Engineer: The target is a YhcG N-terminal domain-containing protein from Oscillospiraceae.

Target sequence: MNIRKPVVYSAMYTGLDQVMQRKLPQLELYLEIGKLVSVRTEKGAEVAAAEYLAAKHSNNSGFSPRNLFRMRDFFCTYETASNIRHEALMIGWTQNVVIL

Starting binder: MSEFAKELKKIAVSFAASTGRKDRSEYLSKAHKLVSSADPNYDSSEFDKLMNDVADESNKTNPAAKGRIKAFFKLSRQLYKQR

Modelled complex:
């Protein structure tokens, strides 16, 4: 399994490992992953994160590149609208994908 | 229809028509403010009626918005429950 640009993305990959170890509920995990990819200025960070998670955390699902883009949008949306973040967590991922 | 329902409908239509994440997050914040101030006696079944009316109206011009409108009202109902 290829890890894309390991020197460029090393901080993101370390952050992903740390977040995965916390065993967060699904949508809280997705907010943290979205945060980690959202701070990157490099094109392709979402794809790189998806590939890394598939390689290093292969017993987990839901880490397609498309879903990583959604996680970034999820974080960015509820960073601004933080007053409704709790309620967004309660309606589930399918409904948030439709909102985003 | 009540003033609450009129205002929530207005936000829902604007939300469904929006094309950018910043605009959508602003409409979500407006919905939170409105729902947080809602009359505690507002009948929650009216969310379903309003949702269907807005979804049917929007379906005439933008069928792709139907799901987004339904999700908006599901979130609004959750906000109402959590007051």

Analyst: All structures and outcomes here are computed, and none has experimental support.

Engineer: The first variant swaps two binder residues, A71S and Q82I, neither with reliably known contacts. Positive, negative or null for affinity?

Analyst: Negative, as predicted. Neither version docks convincingly, so contacts cannot explain it. The starting binder stays as the template, our best so far.

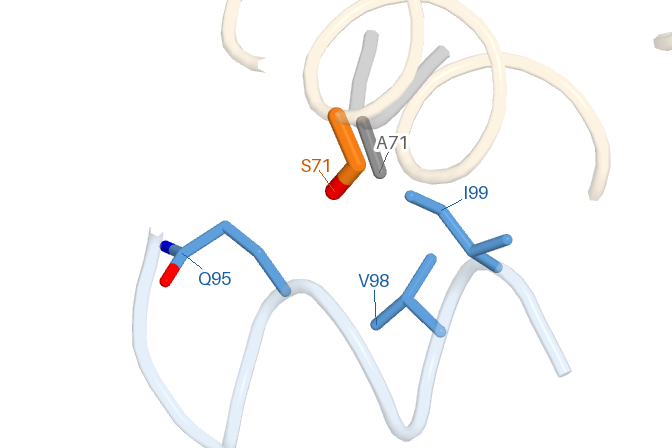
A71S near target Q95, V98 and I99, with the old side chain gray, the new orange and target residues blue. Each close-up shows one of several predicted models, with close polar atoms joined by dashes; the text follows the consensus of the predictions, so the two can differ.

Engineer: Is L75I, on helix 4 and also without known partners, neutral?

Analyst: No, it's predicted to be detrimental, again with no dependable placement.

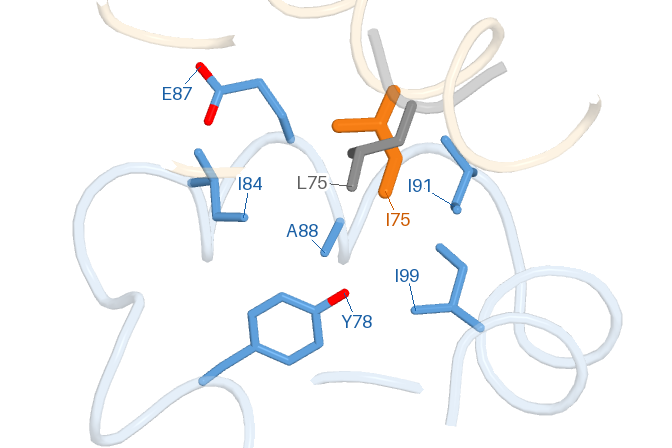
L75I near target I84, I91 and I99.

Engineer: Can L75S be regarded as beneficial?

Analyst: No, modelled binding worsens. The docking remains too uncertain to say why.

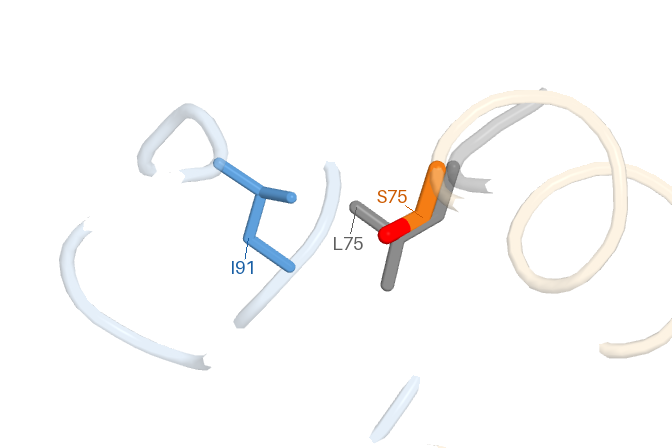
L75S near target I91, with the old binder overlaid on the new pose.

Engineer: Does G67D, at another unplaced helix 4 residue, improve complementarity?

Analyst: Yes, predicted binding improves, and this becomes the template. A credible complex emerges, though D67 only grazes target V98. Replacing flexible glycine may steady the helix.

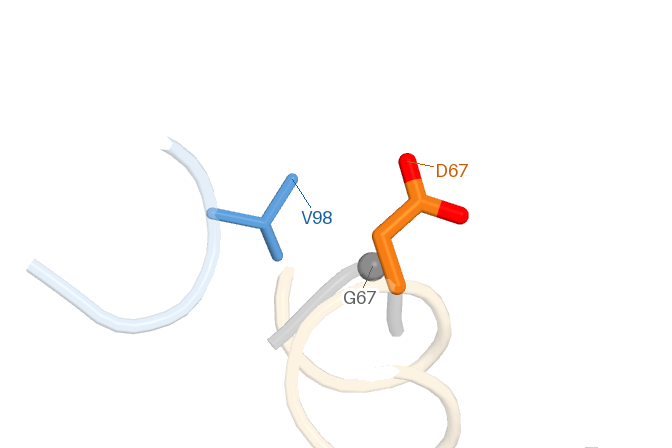
G67D near target V98.

Engineer: Binder R68 lies against target V98 and hydrogen-bonds to the V98 and I99 backbone. Does R68F enhance affinity?

Analyst: No, predicted affinity is greatly diminished, and the docking turns unreliable. A bulky, rigid ring may fit poorly here.

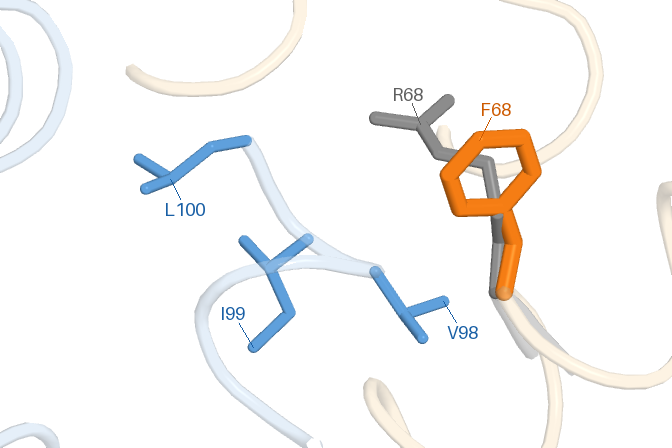
R68F near target V98, I99 and L100.

Engineer: On helix 2, R21 forms a salt bridge with target D73, touches C76 and T77, and sits near the like-charged R72. Binder L28 meets target Y78. How do you rate R21L with L28Y?

Analyst: Strongly negative in the prediction, with no trustworthy complex. Leucine cannot form the salt bridge and tyrosine may crowd its site, but either could be responsible.

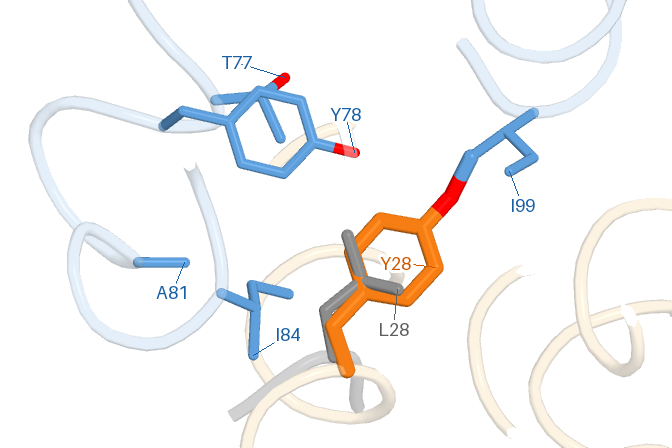
L28Y near target T77, Y78 and I84.

Engineer: In this template, L75 nestles among target I84, E87, A88, I91 and I99. Is L75I neutral now?

Analyst: No, it's predicted to be very detrimental, leaving the placement uncertain. Isoleucine branches close to the backbone, which probably suits this largely hydrophobic pocket poorly.

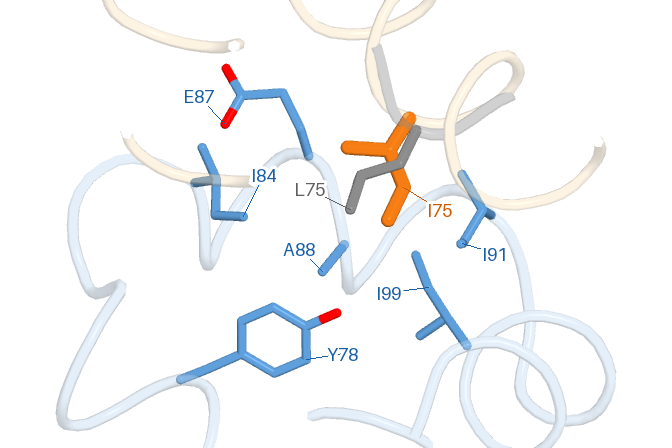
L75I near target I84, A88, I91 and I99.

Engineer: Binder Q82 rests against target M90. Is Q82N beneficial?

Analyst: No, it's computed to be inconsequential, so the template stands. N82 touches and hydrogen-bonds to target E87 instead, perhaps offsetting contacts lost here and on helix 2.

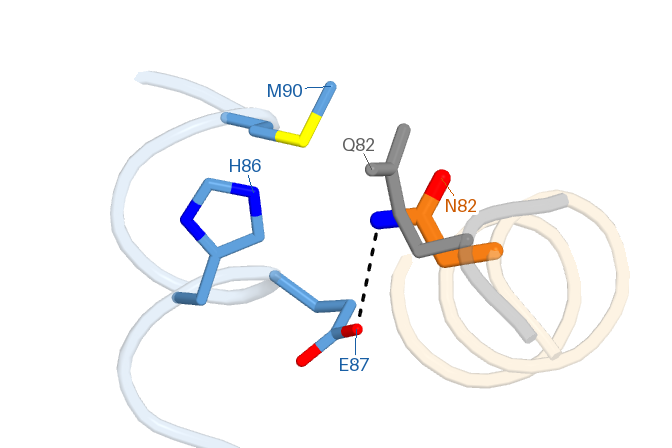
Q82N near target H86, E87 and M90.

Engineer: K33, on helix 2, has no consistent partner. Does K33D improve the interface?

Analyst: Yes, modelled binding improves greatly, giving a new template. D33 only brushes target N83, but binder S29 gains a hydrogen bond to it. Helix 2 may sit better against that loop, though such small changes hardly explain so large a gain.

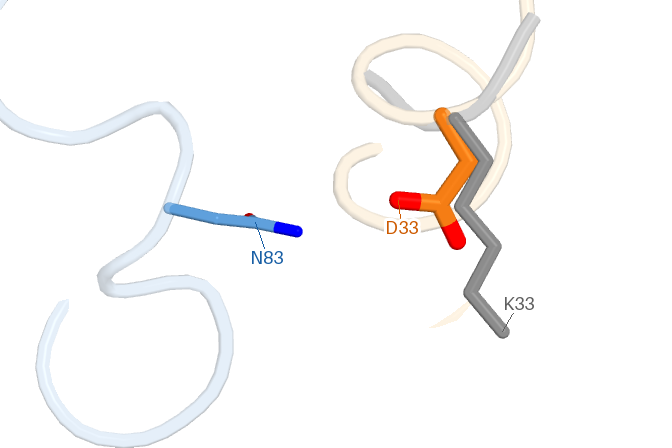
K33D near target N83.

Engineer: R21K and R68Q replace the arginines at target D73 and the V98–I99 backbone. Is affinity enhanced?

Analyst: No, it's predicted to fall sharply. K21 keeps the salt bridge but loses target C76 and T77, while Q68 loses the backbone bonds. Charge alone may not suffice at 21, though the swaps can't be separated.

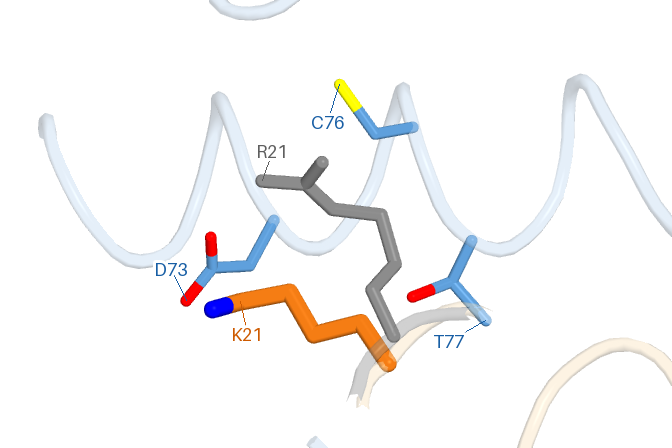
R21K near target D73, C76 and T77.

Engineer: Binder S29 and H32 both hydrogen-bond to target N83, and H32 also leans on N83 and I84. Rate S29Q with H32N.

Analyst: Negative, by prediction. Q29 keeps a bond to N83, but N32 retains only the I84 contact. A looser hold on the loop is a plausible cause, with neither swap isolated.

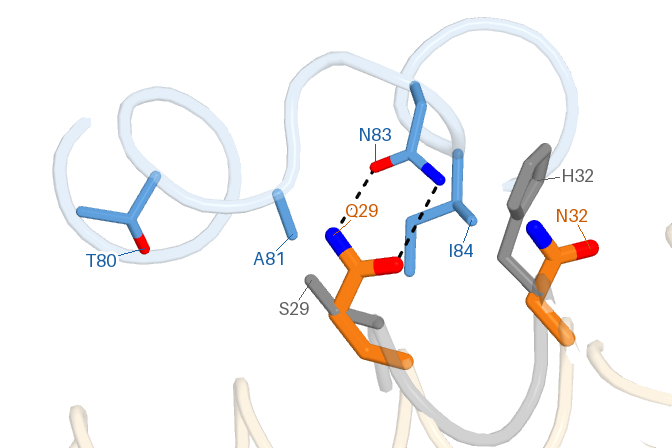
S29Q and H32N near target A81, N83 and I84.

Engineer: Binder Q78 lies across target E87, M90 and I91. Is Q78S neutral?

Analyst: No, it's expected to weaken binding. S78 reaches only E87, and binder Q82 also leaves M90. Serine is probably too small to cover this hydrophobic surface.

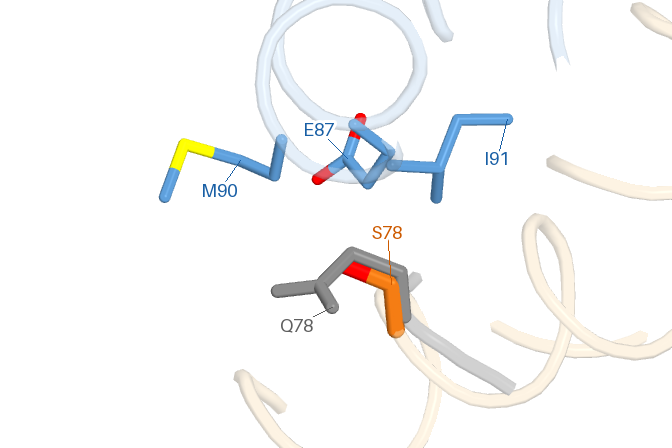
Q78S near target E87, M90 and I91.

Engineer: Binder S25 hydrogen-bonds to the target's T77 backbone and touches T80, while L79 meets I84 and E87. Is S25A with L79I beneficial?

Analyst: No, the pair is predicted to be detrimental. I79 keeps the same partners, while A25 keeps T80 but lacks the bonding hydroxyl. That loss may matter, though the swaps come together.

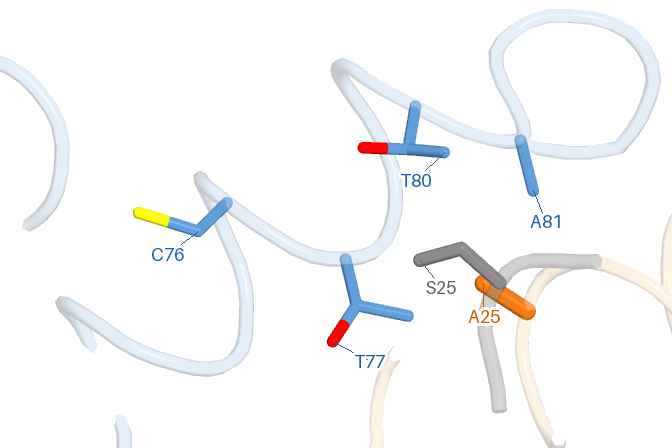
S25A near target C76, T77 and T80.

Engineer: L75 occupies the same pocket in the K33D template. Does L75I improve the fit here?

Analyst: No, modelled binding is far worse, and the docking is again doubtful. The better template apparently cannot compensate for the altered shape.

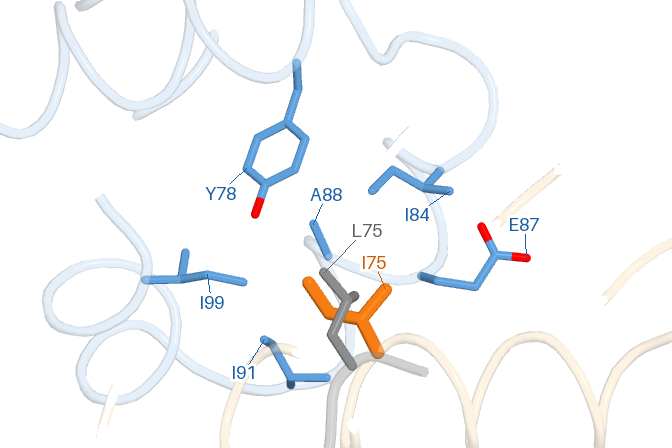
L75I near target I84, A88, I91 and I99.

Engineer: Q78V and L79V shorten the binder residues over target I84, E87, M90 and I91. Is affinity enhanced?

Analyst: Yes, predicted affinity rises, and the template takes both. V78 loses I91 but, unlike serine, keeps M90 along with E87. V79 holds I84 and E87. Binder L28 gains target I99, and S29 and D33 add hydrogen bonds to N83. Compact nonpolar side chains may let both helices settle better, but neither swap earns separate credit.

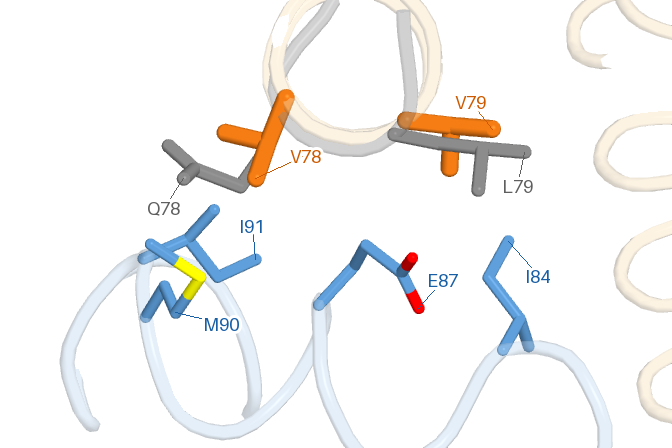
Q78V and L79V near target I84, E87, M90 and I91.

Engineer: Binder R24 hydrogen-bonds to target T77 and touches I99 and L100, while S29 bonds to N83. Rate R24E with S29D.

Analyst: Negative, the prediction says. E24 only skims L100. D29 meets A81 and bonds to the N83 backbone, but binder D33 loses its N83 bond. Shorter reach at 24 or repulsion between D29 and D33 could contribute.

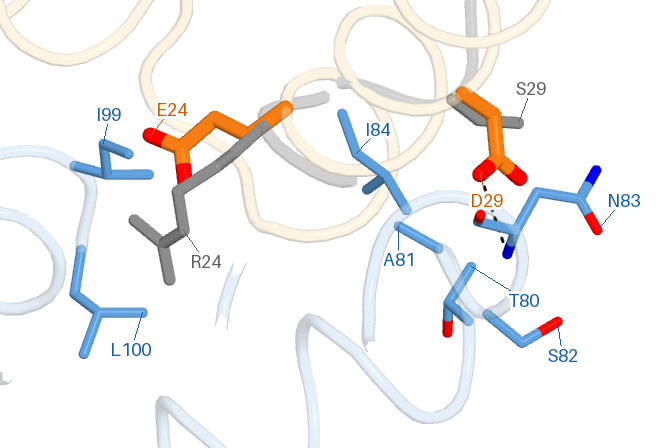
R24E and S29D near target A81, N83, I99 and L100.

Engineer: Binder R68 still bonds to the target's V98–I99 backbone. Is R68A neutral?

Analyst: Yes, about neutral in the prediction, so the template keeps arginine. A68 has only a faint V98 contact, so those bonds seem dispensable. That points to bulk as phenylalanine's problem, and casts suspicion on R21K in the pair with R68Q.

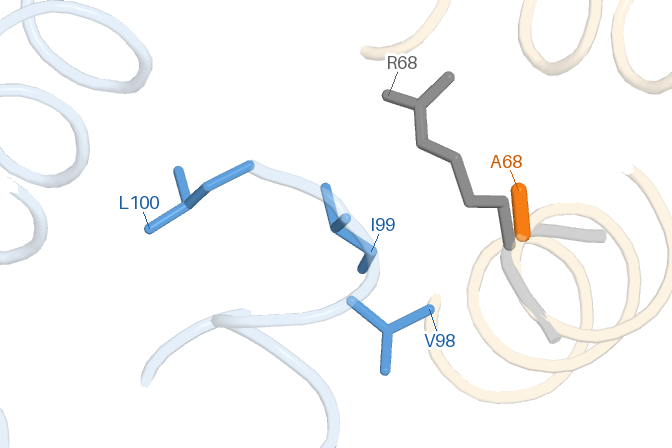
R68A near target V98, I99 and L100.

Engineer: Can L75F, in the pocket between target I84 and I99, be regarded as beneficial?

Analyst: No, computed binding worsens. F75 keeps I84, E87 and I91 but loses A88 and I99. The ring is hydrophobic, yet probably cannot nestle in as leucine does.

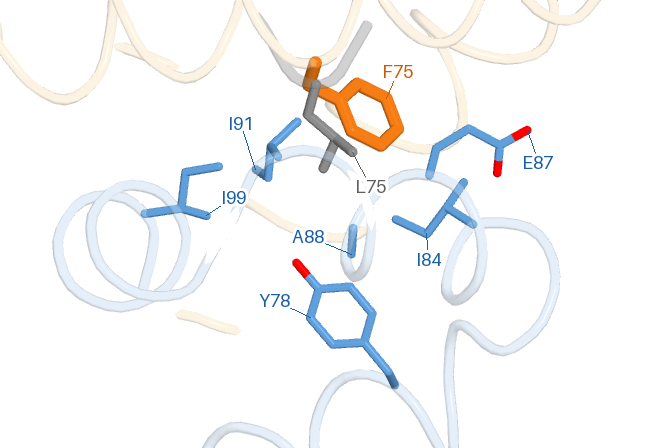
L75F near target I84, A88, I91 and I99.

Engineer: Does L75H improve complementarity in that pocket?

Analyst: No, predicted binding is far worse. H75 retains only target I84 and E87. A polar ring likely mismatches both the shape and the chemistry.

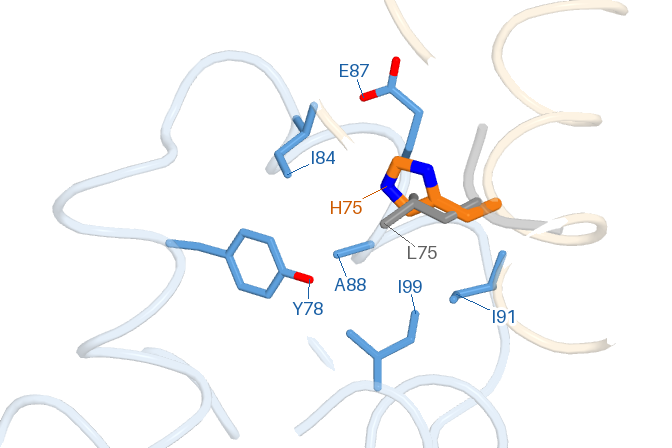
L75H near target I84, E87 and I91.

Engineer: Which design comes out best, and what does this target want?

Analyst: The best carries K33D, G67D, Q78V and L79V. It has a confidently modelled interface and is predicted to bind far better than the start.

Final binder: MSEFAKELKKIAVSFAASTGRKDRSEYLSKAHDLVSSADPNYDSSEFDKLMNDVADESNKTNPAAKDRIKAFFKLSRVVYKQR

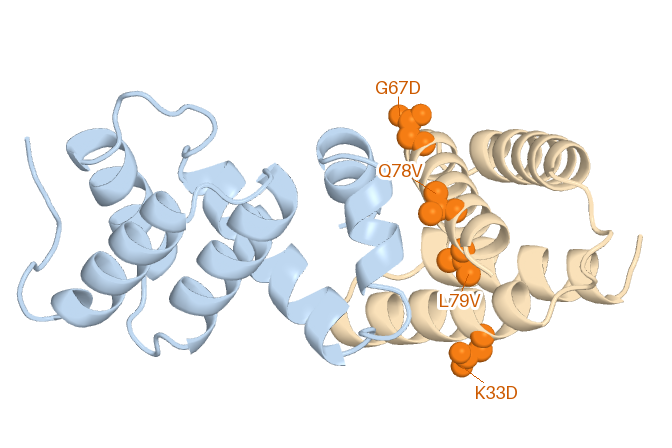
The final complex, with the target pale blue, the binder pale orange and changed side chains as orange spheres.

Analyst: On binder helix 4, the predictions favor leucine at 75, among target I84, A88, I91 and I99. Isoleucine, serine, phenylalanine and histidine all fare worse. They also favor paired valines at 78 and 79, over target I84, E87 and M90, and aspartate over glycine at 67. Position 68 tolerates alanine and 82 tolerates asparagine, but phenylalanine at 68 and serine at 78 are best avoided.

On helix 2, they favor aspartate at 33, joining S29 and H32 in hydrogen-bonding to target N83. On the evidence of paired swaps only, they also favor keeping those two, along with R21 at target D73, R24 and S25 at T77, and L28 at Y78.